# Side-chain replacements in a minibinder against a rice deaminase domain

The binder covers a surface formed by two helices, an exposed strand edge and a short stretch of loop on a CMP/dCMP-type deaminase domain-containing protein from Oryza. The helices present a hydrophobic patch bordered by charged and polar side chains.

Target sequence: MAAAAAEFMELALEQAKFALDNLEVPVGCVIVEDGKVISSGSNKTNATRNATRHAEMEAIDILLREWQGMGLDQPQVAEKFARCDLYE

Starting minibinder, 74 residues: RKIDLDIKLEGDIFYFYANGRRVAEIFELDGIRTLVFFVYKDIDERETEIGFDLAYAFLENFFPNEPSRIIIIQ

The binder's first strand pairs with target residues Cys84 to Glu88, and its first helix lies across the target's helices. All structures and binding changes described here are computed predictions, not experimental observations. At each step, a script makes replacements in the template, meaning the best binder so far.

## Step 1. Leu5Ser and Arg46His

Binder Leu5, in the first strand, rests against target Phe81 and Leu86 and forms a backbone hydrogen bond with Cys84. Helical Arg46 forms salt bridges with target Glu56 and Glu88.

Introduced together, Leu5Ser and Arg46His compromise predicted affinity, and the template stays. No reliable pose emerges. Lost hydrophobic bulk and lost positive charge could each be responsible.

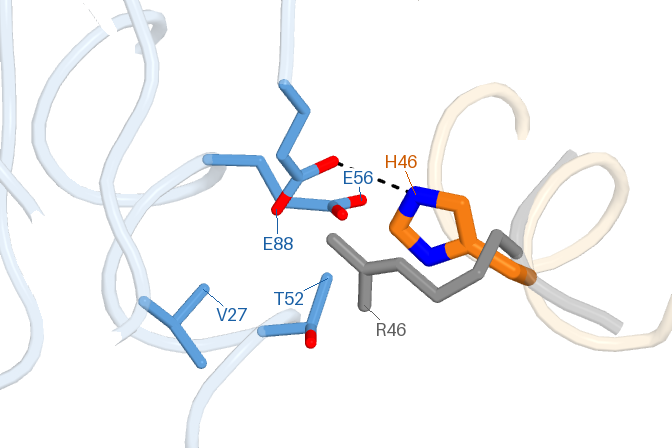
Arg46His near target Val27, Thr52, Glu56 and Glu88, with the old side chain gray, the new one orange and target residues blue. These views use one predicted model apiece and draw its polar contacts as dashes; only those that persist from model to model count as bonds in the text.

## Step 2. Leu5Glu

This replacement puts an acid where the binder's leucine meets target Phe81 and Leu86.

The modelled interaction suffers, and the variant is discarded. Its placement is uncertain, but a carboxylate would probably be costly to bury among these nonpolar groups.

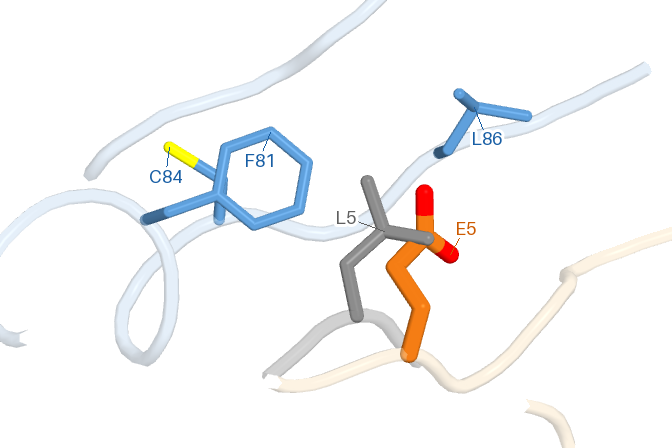
Leu5Glu beside target Phe81, Cys84 and Leu86.

## Step 3. Phe62Ile and Phe63Ile

Binder Phe62, at the helix end, lies against target Gln68, Gln74 and Val77. Phe63, in the following loop, only grazes target Gln74.

Predicted affinity declines from the template's, so both phenylalanines remain. The complex cannot be modelled with confidence. Branched isoleucine may cover this surface less well than a flat ring, although neither position is tested alone.

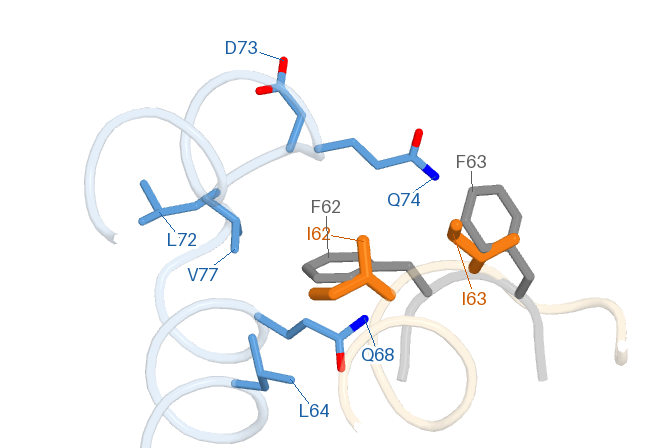
Phe62Ile and Phe63Ile near target Leu64, Gln68, Gln74 and Val77.

## Step 4. Ile7Leu and Phe58His

Binder Ile7, in the first strand, touches target Ala78 and Phe81. Helical Phe58 contacts target Leu64, Gln74 and Val77.

The binder with both replacements is a comparable predicted hit, and the template is unchanged. Leu7 keeps the same partners, while His58 retains target Leu64 and trades Gln74 and Val77 for Phe81. New contacts elsewhere, including a hydrogen bond from binder Asp53 to target His54, may offset what the smaller ring gives up.

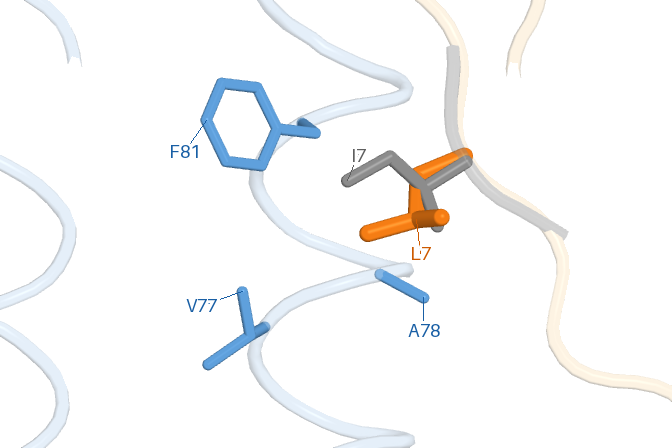
Ile7Leu beside target Val77, Ala78 and Phe81.

## Step 5. Arg1Leu, Ala57Tyr and Phe62Trp

Binder Arg1 holds target Glu88 through a backbone hydrogen bond and a salt bridge. Helical Ala57 scarcely reaches target Met57, Ile60 and Leu64, while binder Phe62 covers target Gln68, Gln74 and Val77.

According to the prediction, these replacements make the binder worse at holding the target, and none is kept. No dependable structure results. The two larger rings may crowd the interface, but their effects cannot be separated from the lost charge.

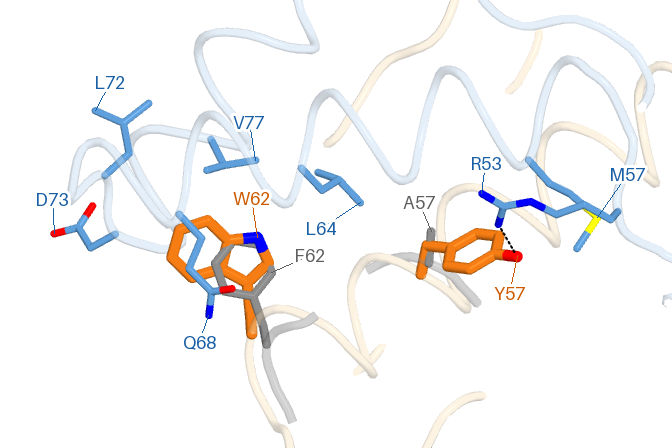
Phe62Trp and Ala57Tyr near target Met57, Leu64, Gln68 and Val77.

## Step 6. Glu49Asp and Leu54Ala

On the binder helix, Glu49 hydrogen-bonds to target His54 and sits near the like-charged Glu56. Binder Leu54 nestles against target Ile60 and Phe81.

Evaluated together, the replacements hurt predicted binding and are dropped. The pose is unresolved. Aspartate might fall short of the target histidine, and alanine might leave a cavity in the hydrophobic patch.

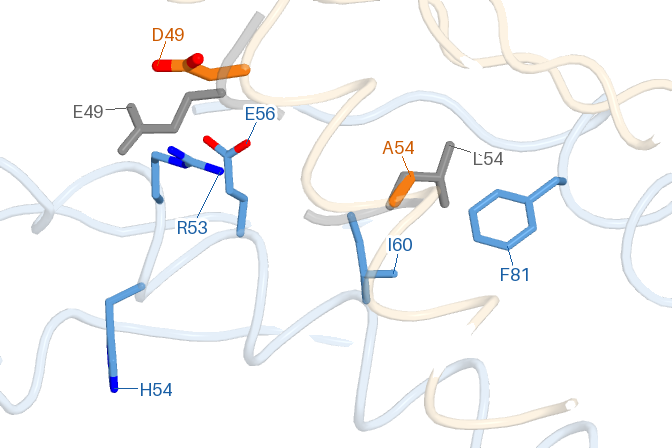
Glu49Asp and Leu54Ala near target His54, Glu56, Ile60 and Phe81.

## Step 7. Leu9Trp and Arg46His

Binder Leu9, in the first strand, touches target Pro75, and Arg46 bridges target Glu56 and Glu88.

This pair gives a lower computed affinity, leaving the template in place. Again, no pose is trustworthy. Histidine is shorter than arginine and mostly neutral, so it probably serves the two acids poorly. Arg46His has a companion here as in step 1, however, so its own cost is unknown.

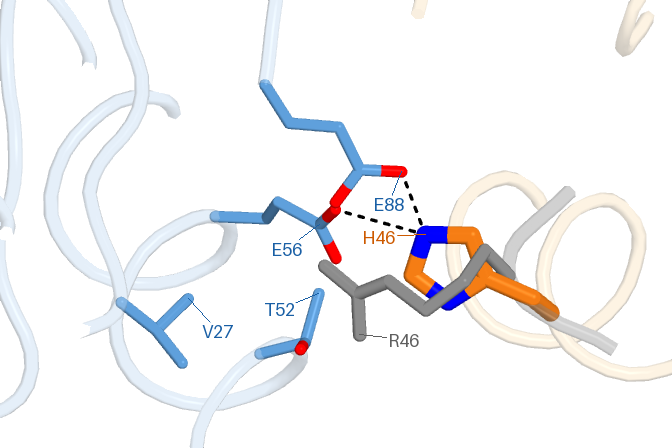
Arg46His near target Val27, Thr52, Glu56 and Glu88.

## Step 8. Ala57Phe

An aromatic ring replaces the binder's methyl group that faintly contacts target Met57, Ile60 and Leu64.

The predicted interaction with the target suffers, and alanine stays. Without a credible pose the reason is tentative, but a broad, rigid ring may not fit between the helices, consistent with the tyrosine variant in step 5.

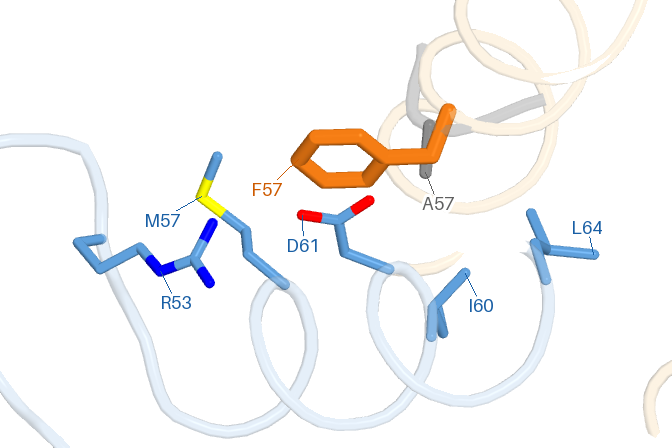
Ala57Phe near target Met57, Ile60, Asp61 and Leu64.

## Step 9. Asn61His

Near the end of the binder helix, Asn61 hydrogen-bonds to target Asp61, touches Leu64 and makes a backbone-mediated hydrogen bond with Gln68.

Predicted affinity shows a large improvement, and this variant becomes the template. His61 preserves those interactions, adds a further hydrogen bond to target Gln68, and packs against Arg65 and Gln68. Imidazole likely suits this mixed site because it combines two hydrogen-bonding nitrogens with a flat packing face. Elsewhere, binder Leu5 shifts from target Phe81 to Cys84, and binder Phe62 reaches target Asp73.

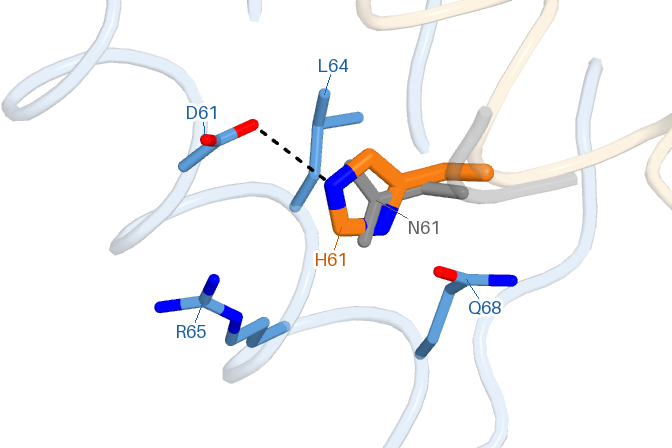
Asn61His among target Asp61, Leu64, Arg65 and Gln68.

## Step 10. Arg1Gln and Ala57Arg

In this template, binder Arg1 makes only its backbone hydrogen bond with target Glu88, and binder Ala57 touches target Met57.

The binder with both replacements is a stronger predicted hit and is carried forward. Gln1 keeps the backbone bond. Arg57 extends along target Met57, Ile60 and Asp61 and forms a salt bridge with Asp61, despite approaching the positive target Arg53. A flexible chain with a charged tip plausibly fits where a ring does not, although Gln1 may share the credit.

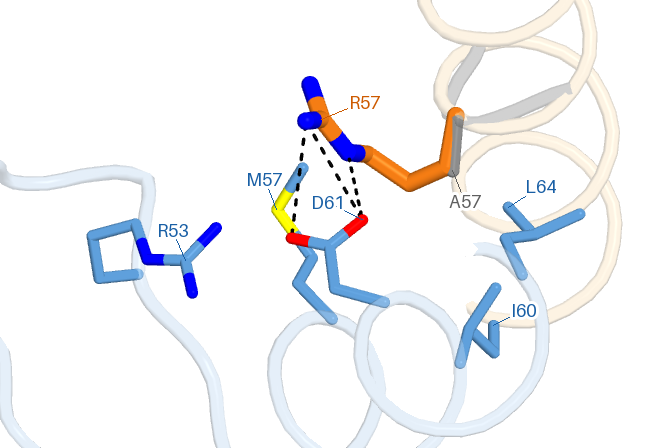
Ala57Arg near target Arg53, Met57, Ile60 and Asp61.

## Step 11. Ile3Lys and Ile50Thr

Binder Ile3 pairs through its backbone with target Leu86. Helical Ile50 leans on target Glu56 and Leu86.

According to the prediction, the variant is far worse at holding the target, and it is set aside. No convincing complex forms in the model. Both replacements add polarity near target Leu86, possibly weakening the packing where the binder's strand and helix meet it.

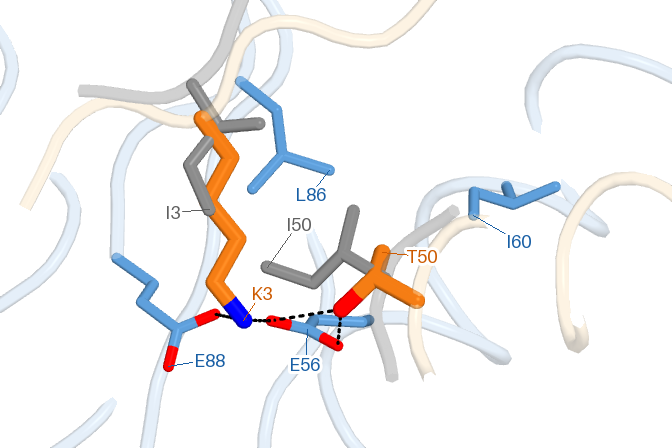
Ile3Lys and Ile50Thr near target Glu56, Ile60, Leu86 and Glu88.

## Step 12. Asp4Asn, Ile7Val and Phe58Trp

In the binder strand, Asp4 lies near the like-charged target Asp85, and Ile7 contacts target Ala78 and Phe81. Binder Phe58 now touches target Gln74 and Val77.

In combination, these replacements greatly hurt computed binding, and the template stands. Asn4 hydrogen-bonds to target Asp85, and Val7 keeps its partners. Trp58 adds target Ala78, Phe81 and a hydrogen bond to Gln74. Binder Lys2 loses its salt bridge with target Asp85, but the contacts do not explain so large a decline.

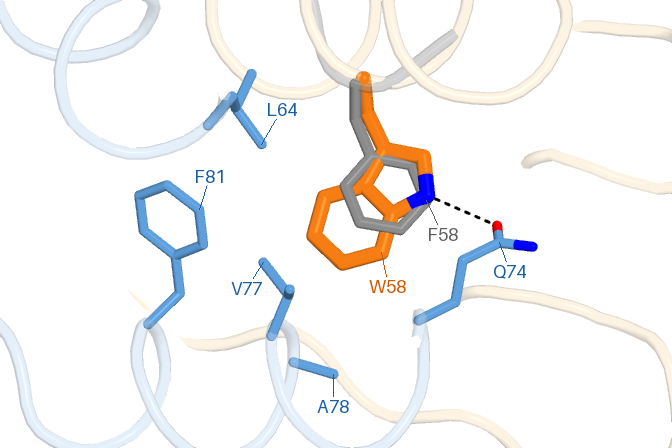
Phe58Trp near target Gln74, Val77, Ala78 and Phe81, with the old binder laid onto the new pose.

## Step 13. Arg57Ala and His61Asn

These replacements restore two starting residues. Binder Arg57 forms a salt bridge with target Asp61 and lies along Met57 and Ile60, while binder His61 hydrogen-bonds to target Asp61 and Gln68.

Introduced into the binder, they severely compromise predicted affinity, so the template is retained. Ala57 hardly reaches the target, and Asn61 lacks the extra bond to target Gln68. Gln1 is still present, which suggests that the earlier gains rest mainly on the two helix positions.

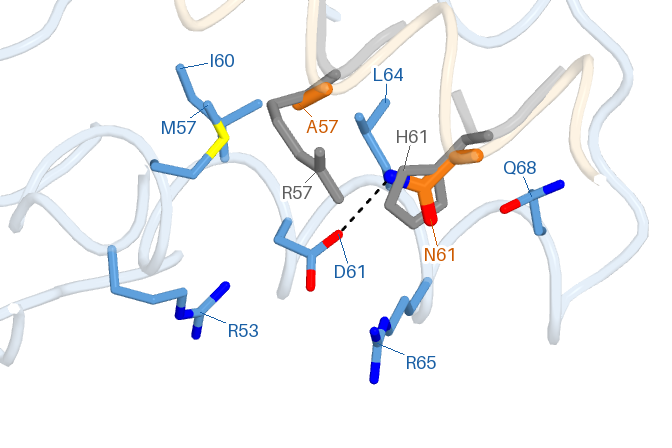
His61Asn and Arg57Ala near target Met57, Ile60, Asp61, Leu64 and Gln68.

## Step 14. Asp4Ser, Asp53Asn and Phe58Trp

Binder Asp4 lies near target Asp85, and helical Asp53 touches target Met57 and the like-charged Glu56. Binder Phe58 contacts target Gln74 and Val77.

The modelled interaction benefits, and all three replacements enter the template. Ser4 hydrogen-bonds to target Asp85 and Asn53 to target Glu56, while Trp58 extends to target Ala78 and Phe81. Turning repulsions into hydrogen bonds is a plausible source of the gain, but no replacement is isolated. Trp58 and the loss of the binder Lys2 salt bridge both recur from step 12, so neither seems sufficient to explain that decline.

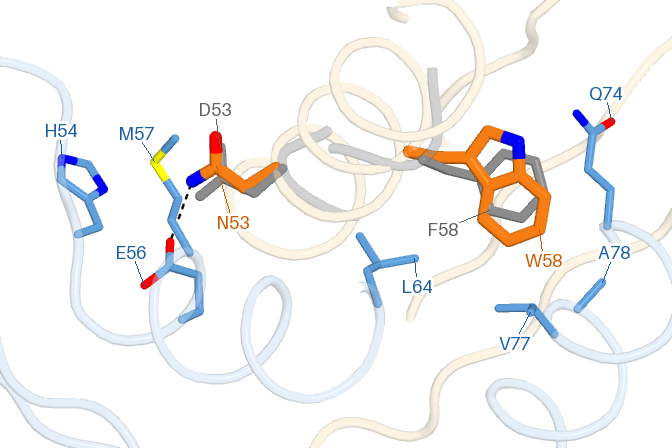
Phe58Trp and Asp53Asn near target Glu56, Met57, Gln74, Val77 and Ala78.

## Step 15. Leu5Phe and His61Ile

Binder Leu5 touches target Cys84 and pairs with its backbone. Binder His61 hydrogen-bonds to target Asp61 and Gln68 and rests on Leu64.

Predicted affinity falls far below the template's, and neither replacement is adopted. Phe5 gains target Phe81 and Leu86. Ile61 keeps target Leu64 and has a backbone bond to Gln68, but its side chain cannot form hydrogen bonds. That loss is the likelier cause, given step 9, though Phe5 may contribute.

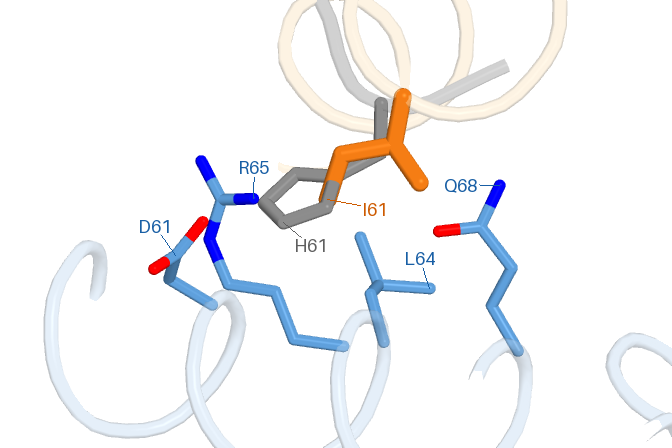
His61Ile among target Asp61, Leu64, Arg65 and Gln68.

## Step 16. Phe14Thr and Leu54Tyr

Binder Phe14, in the second strand, contacts target Gln74, and binder Leu54 sits against target Ile60 and Phe81.

The binder with this pair is a weaker predicted hit and is not kept. Thr14 only brushes target Gln74, while Tyr54 retains both partners. Reduced coverage or a hydroxyl in nonpolar surroundings could explain the decline.

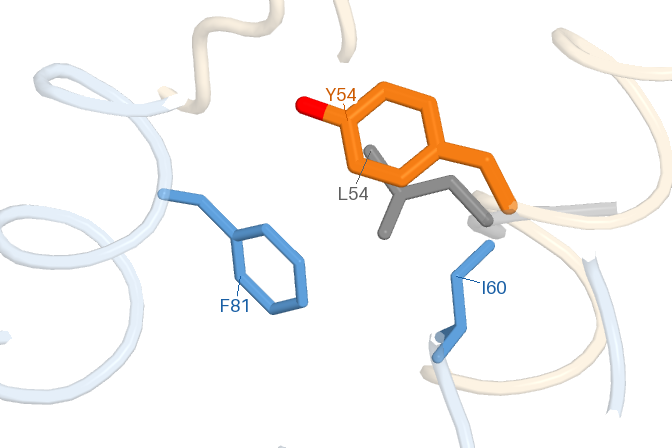
Leu54Tyr beside target Ile60 and Phe81.

## The resulting design

The best binder comes from step 14 and carries Arg1Gln, Asp4Ser, Asp53Asn, Ala57Arg, Phe58Trp and Asn61His. It is predicted to bind far better than the starting design, with a confidently modelled interface.

Final sequence: QKISLDIKLEGDIFYFYANGRRVAEIFELDGIRTLVFFVYKDIDERETEIGFNLAYRWLEHFFPNEPSRIIIIQ

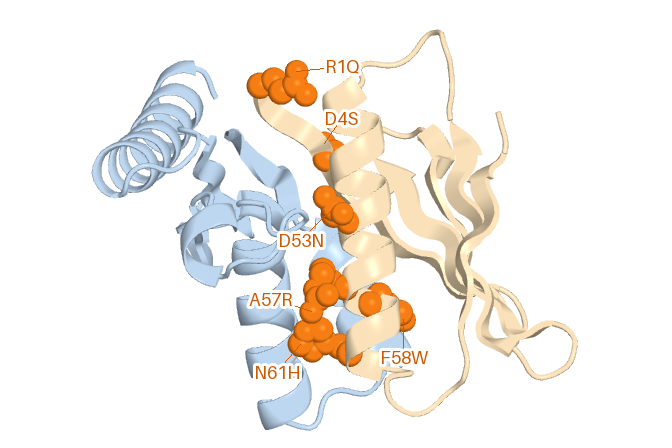
The final complex, with the target pale blue, the binder pale orange and side chains that differ from the start as orange spheres.

## What the target asks of a binder

The predictions favor a binder strand that pairs with target Cys84, Leu86 and Glu88, beside a helix covering the hydrophobic patch. They favor aliphatic side chains at binder positions 3, 5, 7, 50 and 54, and aromatic ones at 14, 58 and 62, although most of this evidence comes from combined replacements.

At the polar rim, the clearest preference is for histidine at binder position 61, bridging target Asp61 and Gln68. The favored design also pairs binder Arg57 with target Asp61, binder Arg46 with target Glu56 and Glu88, and binder Glu49 with target His54. Neutral hydrogen-bond donors at binder positions 4 and 53 face target Asp85 and Glu56.

The predictions argue against an acid at binder position 5 and an aromatic ring at 57, and less directly against a purely nonpolar side chain at 61 or added polarity near target Leu86. Additional contacts alone do not ensure better predicted binding.